A binder for this site has to cover a broad hydrophobic surface spread over several helices, while accommodating the charged and hydrogen-bonding groups along its rim. The target is a glycolipid transfer protein domain-containing protein from Brassica, and the binder is a 63-residue minibinder with two helices.

Target sequence: MIDKDIEAGCVKKYGSHTRNLLKVKQGLEMIKVLCEELLATEGDDSLKDAAIKAYNQVLFPHHQYNIQKACATGLNSLPSKSLVLLLLGEAEETINVHLQSYVTASTPVIAYLDKLFLSKNLGIDW

Starting binder: MKKLLKFFKDFGFSFAFIEDRVEVEDFGVDEDEVIASLEDKKKLFDIAFDQIEKNVKEIEKNN

Co-folded model of the target and the binder:
Amino acid sequence: MIDKDIEAGCVKKYGSHTRNLLKVKQGLEMIKVLCEELLATEGDDSLKDAAIKAYNQVLFPHHQYNIQKACATGLNSLPSKSLVLLLLGEAEETINVHLQSYVTASTPVIAYLDKLFLSKNLGIDW
Amino acid sequence: MKKLLKFFKDFGFSFAFIEDRVEVEDFGVDEDEVIASLEDKKKLFDIAFDQIEKNVKEIEKNN
């Protein structure tokens, strides 16, 4: 599928399989960085703060202003960490174990996708 | 862990949606093209996330 996009010269075009795969990788990266920031921070507002940091690191550089604005609205609507922990029904220490497990589990998947793009000389900055 | 992974899946996928949502509203892209793009993204995301879930299970089993 990526090779077909290359042949047609439409790799970065909206709706191409290659662009969609890159956006999927960036979504997975959002989750990983969120987990990393949550592990590094404390406090009831840490979920929103962690999500904003993840967005600024992973997606903000690639988004046009109108998309950045829509994402900011969504990020500001996130529930408090306390509410999420209550709904999950697990102790914070158990959640932190799961956060670390996710970071470890997702890293090779993201790296594989990055290597796939780099091996095709497509880059990952888009 | 099941509930947490569902939250992560919804969180990560929501950012893939935001671009398509803006493309419909701001640029008048054909709805059929947007639907096809969303379906492709969902399929790709599910495949990758399923692999991550398998990795999580293996990691926590070994710890």
């Amino acid at each position: 599928m990526i090779d077909k996009d290359i042949e047609a010269g439409c790799v970065k075009k909206y709706g191409s399989h290659t662009r969609n795969l890159l956006k999927v990788k960036q979504g997975l990266e959002m989750i990983k960085v969120l987990c990393e920031e949550l592990l590094a921070t404390e406090g009831d507002d840490s979920l929103k703060d962690a999500a904003i940091k993840a967005y600024n690191q992973v997606l903000f550089p690639h988004h046009q202003y109108n998309i950045q604005k829509a994402c900011a609205t969504g990020l500001n609507s996130l529930p408090s960490k306390s509410l999420v922990l209550l709904l999950l029904g697990e102790a914070e220490e158990t959640i932190n174990v799961h956060l670390q497990s996710y970071v470890t589990a997702s890293t090779p998947v993201i790296a594989y996708l990055d290597k796939l793009f780099l091996s095709k000389n497509l880059g990952i900055d888009w | 862990m099941k509930k947490l992974l569902k939250f992560f899946k919804d969180f990560g996928f929501s950012f893939a949606f935001i671009e398509d949502r803006v493309e419909v509203e701001d640029f008048g892209v054909d709805e059929d093209e947007v639907i096809a793009s969303l379906e492709d993204k969902k399929k790709l995301f599910d495949i990758a996330f399923d692999q991550i879930e398998k990795n999580v299970k293996e990691i926590e089993k070994n710890n």

All structures and outcomes here are computed predictions, and none has been tested experimentally. Each mutant is built on and compared with the reference, meaning the best design up to that point. Substitutions are always in the binder.

## Mutant 1: E23→L

E23, on the binder's first helix, lies against target Y14. With E23→L applied, predicted binding is enhanced, and this mutant becomes the reference. Leucine keeps the Y14 contact, and its nonpolar side chain probably suits the aromatic ring better than a carboxylate does.

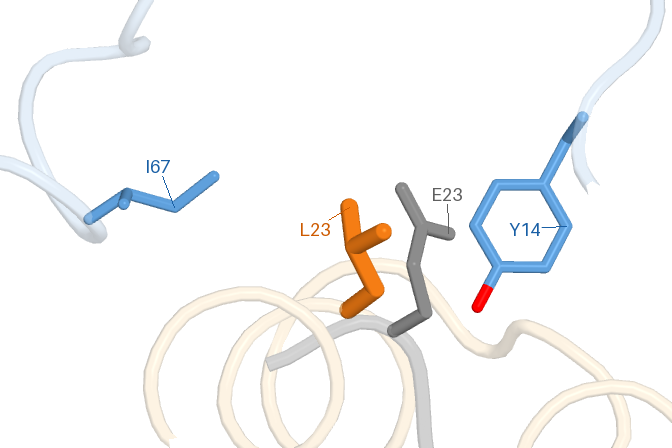
E23→L beside target Y14 and I67, with the old side chain in gray, the new one in orange and target residues in blue. The close-ups each come from a single predicted structure, whose polar contacts are dashed; the description keeps to bonds found in a majority of the models.

## Mutant 2: L44→I

L44, on the second helix, sits among target H17, N20, L21 and V24. According to the prediction, the L44→I variant binds about as well as the reference, so leucine stays. Isoleucine reaches the same residues, suggesting that this spot tolerates different branching at the same size.

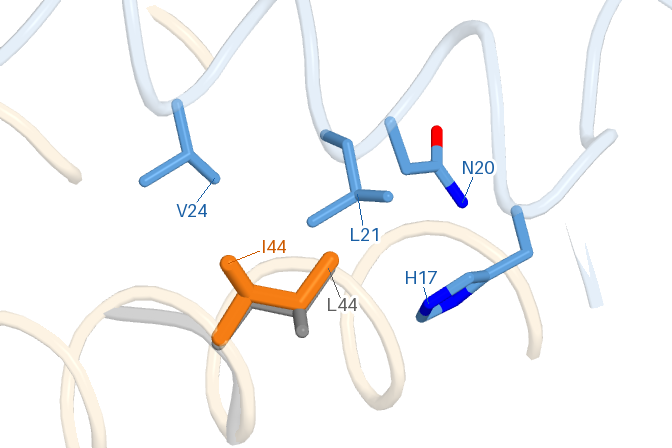
L44→I with target H17, N20, L21 and V24.

## Mutant 3: V22→H

V22, in the first helix, rests on target N66 and I67. V22→H is predicted to lower affinity and is set aside. Histidine retains both neighbors and adds a hydrogen bond to N66, while nearby binder I18 shifts from target A70 to I67. The larger, more polar ring may disturb packing by more than its hydrogen bond repays.

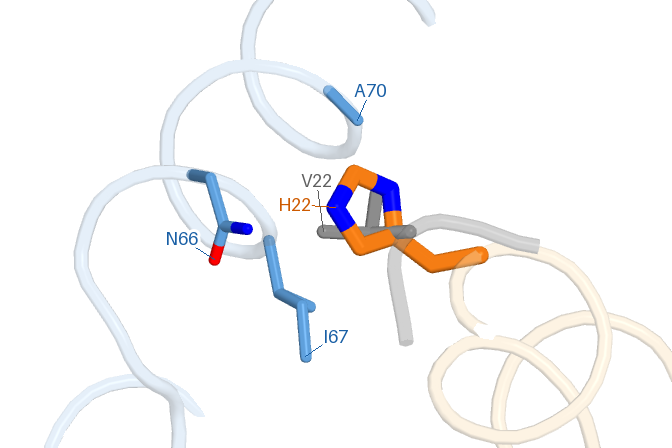
V22→H near target N66, I67 and A70.

## Mutant 4: I18→M

One turn earlier, I18 touches target A70 and C71. Given I18→M, the model would expect essentially unaltered binding, and the reference stands. Methionine keeps those contacts and extends to target I67. The added reach may be offset by the cost of ordering a more flexible side chain.

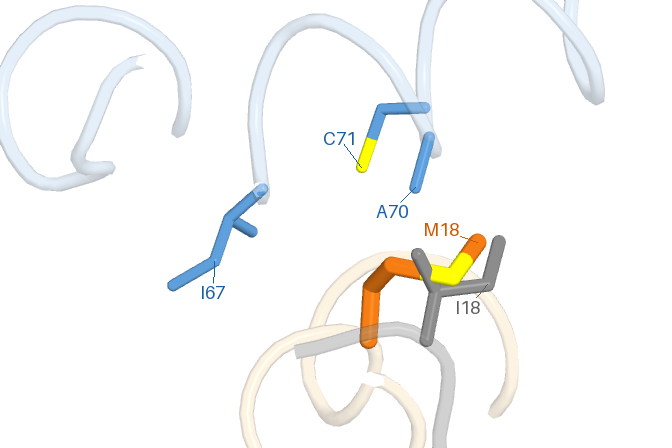
I18→M with target I67, A70 and C71.

## Mutant 5: L5→I

L5, early in the first helix, only grazes target Y102. With L5→I applied, modelled binding is roughly maintained, and the substitution is not kept. Isoleucine makes no consistent target contact, so the leucine probably contributes little to begin with.

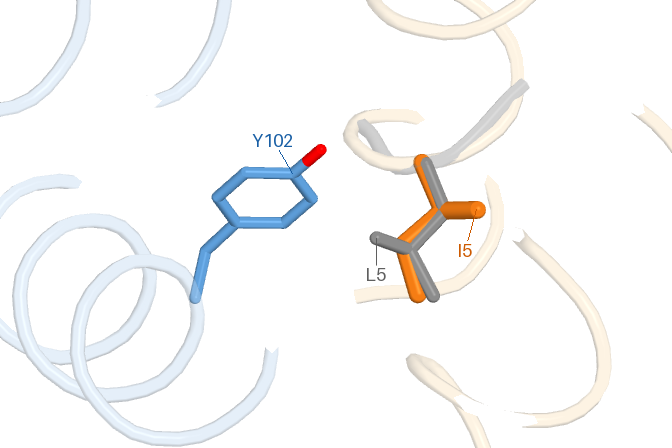
L5→I and target Y102.

## Mutant 6: F11→N

F11 projects from the first helix onto target M30, L34 and L78. According to the prediction, the F11→N variant binds far worse than the reference. Asparagine holds none of these contacts, and binder F15 also loses target Y55. A small polar amide likely leaves unfilled the hydrophobic space that the ring occupies, and F11 stays.

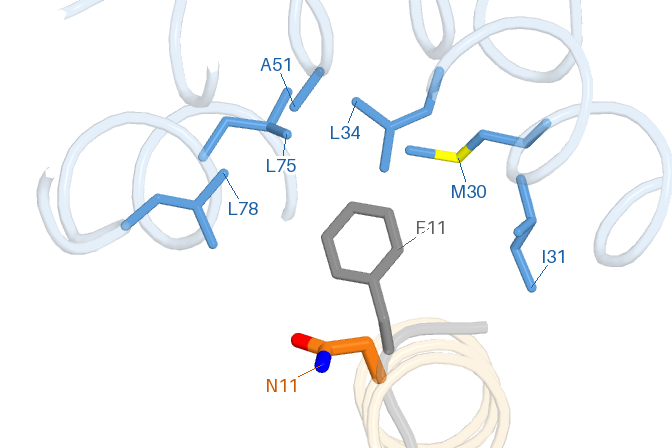
F11→N amid target M30, I31, L34, A51, L75 and L78.

## Mutant 7: D40→N

D40, on the second helix, hydrogen-bonds to target H17 and N20. D40→N is computed to be affinity-enhancing and joins E23→L in the reference. Asparagine keeps only the N20 bond, so the local contacts do not explain the gain. One possibility is that a neutral amide is cheaper to withdraw from water than a carboxylate.

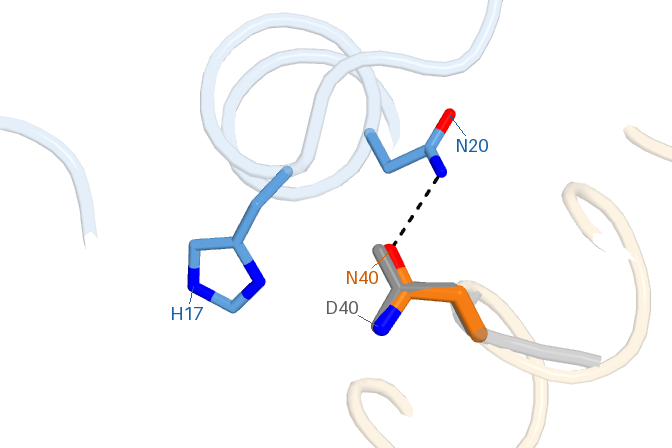
D40→N beside target H17 and N20.

## Mutant 8: K3→V + S37→Y

K3 touches target L88, while S37, on the second helix, lies against target Y14 and hydrogen-bonds to N20. Given K3→V + S37→Y, the model would expect diminished binding, and neither is retained. Valine still meets L88. Tyrosine contacts target Y14 and G15, and the bond to N20 now involves the backbone. Its bulk may fit poorly here, but the two effects cannot be separated.

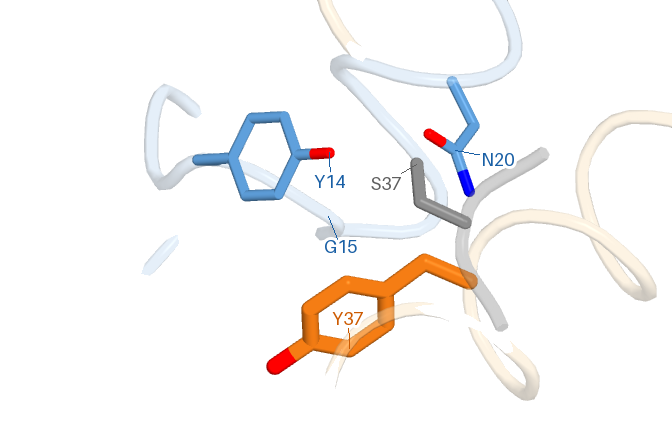
S37→Y with target Y14, G15 and N20.

## Mutant 9: E19→F

E19, on the first helix, forms salt bridges with target R19 and K23 and touches I67. With E19→F applied, predicted binding is greatly reduced, so glutamate remains. Phenylalanine lies against target Y14 and I67, but both salt bridges are gone. Nonpolar contact apparently cannot replace charge pairing at this basic patch.

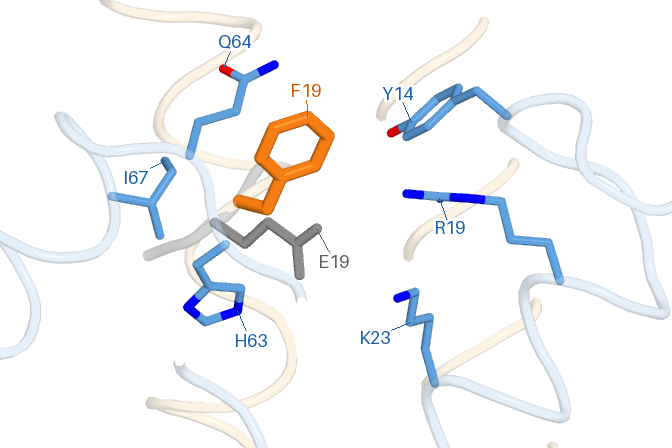
E19→F among target Y14, R19, K23, H63, Q64 and I67.

## Mutant 10: D26→H + L44→A

D26 hydrogen-bonds to target N66, and L44 covers target H17, N20, L21 and V24. According to the prediction, this double mutant binds worse than the reference, and it is dropped. Histidine finds no stable partner, and alanine only brushes L21 and V24. The missing hydrogen bond, the missing bulk or both could be responsible.

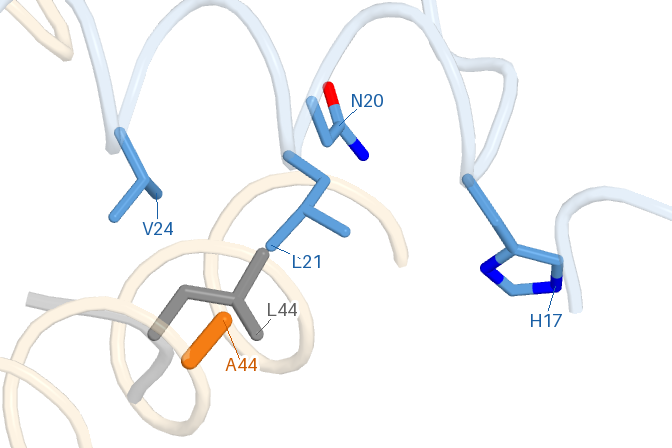
L44→A with target H17, N20, L21 and V24.

## Mutant 11: M1→L + V56→F

The N-terminal M1 contacts target H98 and Y102, and V56, late in the second helix, contacts target S101 and A105. The pair is predicted to be affinity-lowering and is not carried forward. Leucine keeps only H98, while phenylalanine meets H98 and S101 but leaves A105. Both may fit this target helix less well, though neither is tested alone.

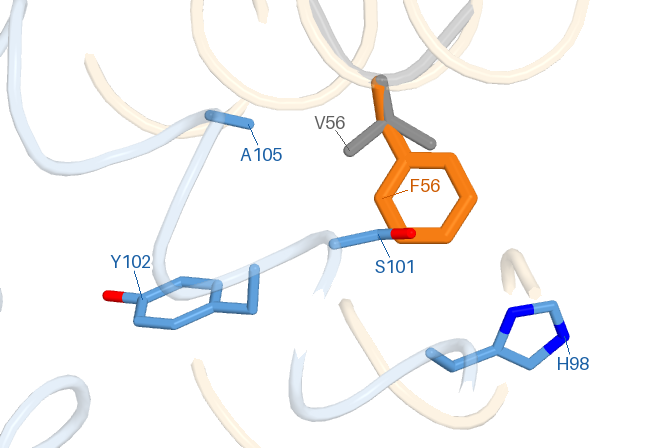
V56→F near target H98, S101, Y102 and A105.

## Mutant 12: F49→M

F49, on the second helix, lies against target L28, I31 and Y102. Given F49→M, the model would expect weaker binding, so phenylalanine stays. Methionine keeps L28 and I31 but loses Y102. A rigid ring that reaches the tyrosine seems to offer something that a flexible hydrophobic chain does not.

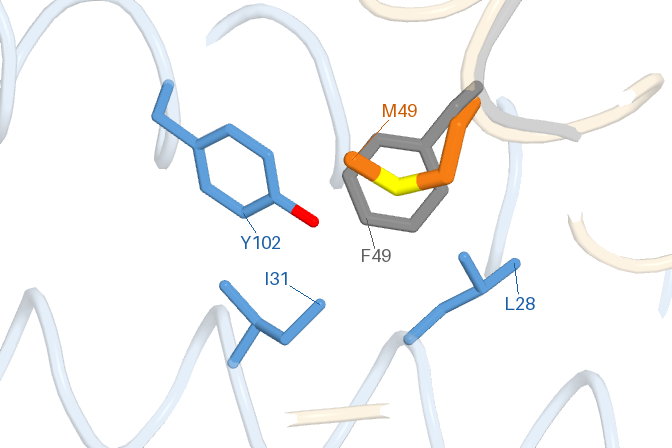
F49→M with target L28, I31 and Y102.

## Mutant 13: S37→N

S37, which touches target Y14 and bonds to N20, now changes alone. With S37→N applied, computed binding is reduced, and serine is retained. Asparagine preserves the N20 bond but gives up Y14. Taken with the tyrosine in mutant 8, this suggests that a small side chain fits this spot best.

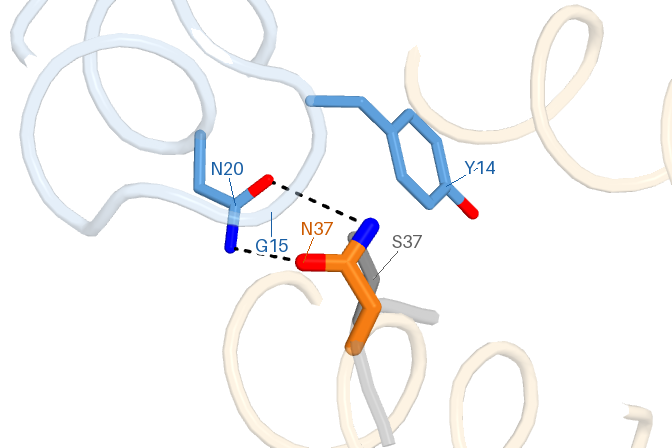
S37→N beside target Y14, G15 and N20.

## Mutant 14: L23→V

L23, introduced in mutant 1, rests on target Y14. According to the prediction, the L23→V variant binds worse than the reference, which keeps its leucine. Valine still touches Y14, but it is shorter and less favorable in a helix. Leucine may outperform both glutamate and valine by combining nonpolar character with sufficient reach.

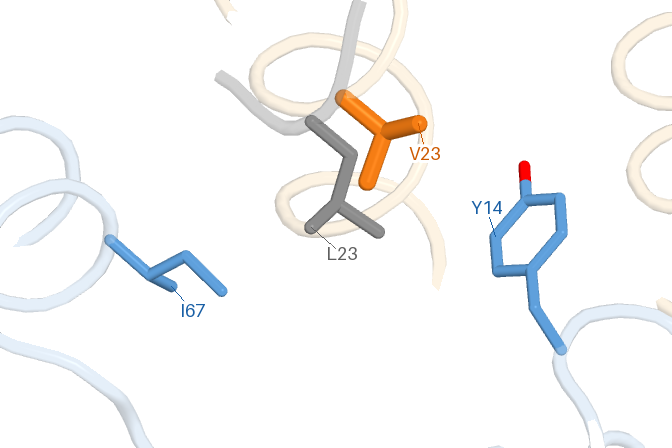
L23→V near target Y14 and I67.

## Mutant 15: G12→A + D20→G

Both positions are in the first helix. G12 scarcely reaches target M30 and I31, while D20 touches and hydrogen-bonds to target Y14. Given G12→A + D20→G, the model would expect greatly improved binding, and both substitutions enter the reference.

Alanine settles against target G27 and I31, whereas the new glycine loses the hydrogen bond and only skims Y14. Binder E19 also loses its salt bridge to target K23 but keeps the one to R19. The added methyl group plausibly fills a gap and steadies the helix, although removing the aspartate could also spare the cost of burying a charge. Neither substitution can be credited alone.

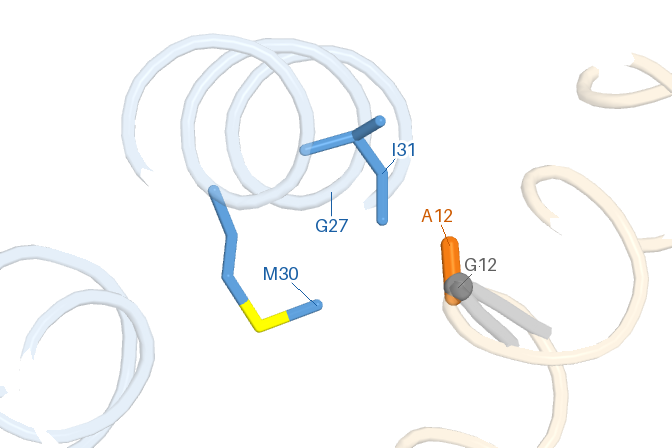
G12→A with target G27, M30 and I31.

## Mutant 16: V34→Y

V34, early in the second helix, is another neighbor of target Y14. V34→Y is predicted to lower affinity, leaving the reference unchanged. The new tyrosine makes only marginal contact with Y14, perhaps because it is too large for the space that valine uses.

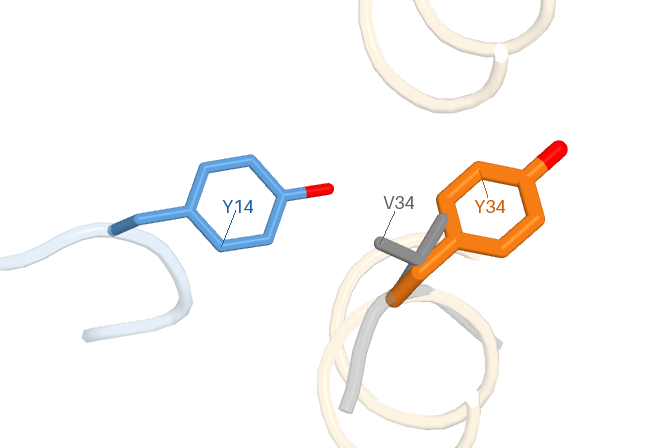
V34→Y and target Y14.

## The resulting design

The best design overall is mutant 15, which carries G12→A + D20→G + E23→L + D40→N. It is predicted to bind far better than the starting binder, and its interface is modelled with confidence.

Final binder: MKKLLKFFKDFAFSFAFIEGRVLVEDFGVDEDEVIASLENKKKLFDIAFDQIEKNVKEIEKNN

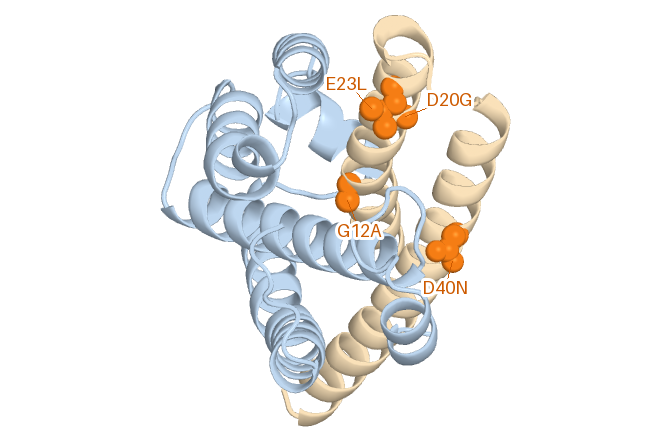
The whole final complex, with the target in pale blue, the binder in pale orange and the side chains that differ from the start as orange spheres.

## What the target favors

The predictions favor an aromatic core in the binder. F11 covers the hydrophobic surface around target M30, L34 and L78, and F49 spans target L28 and Y102. Binder F8 and F15 also lie in this core, though neither is varied. Binder position 44 accepts leucine or isoleucine, and position 18 accepts isoleucine or methionine. Alanine at 12, facing target G27 and I31, is favored together with glycine at 20.

At the rim, the predictions favor an acidic residue at binder position 19 opposite target R19, and a neutral amide at 40 opposite target N20. Around target Y14, they prefer leucine at binder position 23, valine at 34 and serine at 37.

The substitutions most clearly disfavored are a small polar residue in place of F11 and an aromatic ring in place of E19. The predictions also argue against the larger side chains tried at 22, 34 and 37, a shorter one at 23, and loss of the ring at 49. An extra hydrogen bond is not enough to justify a substitution here, since predicted binding seems to depend more on matching the size and polarity of each side chain to its surroundings.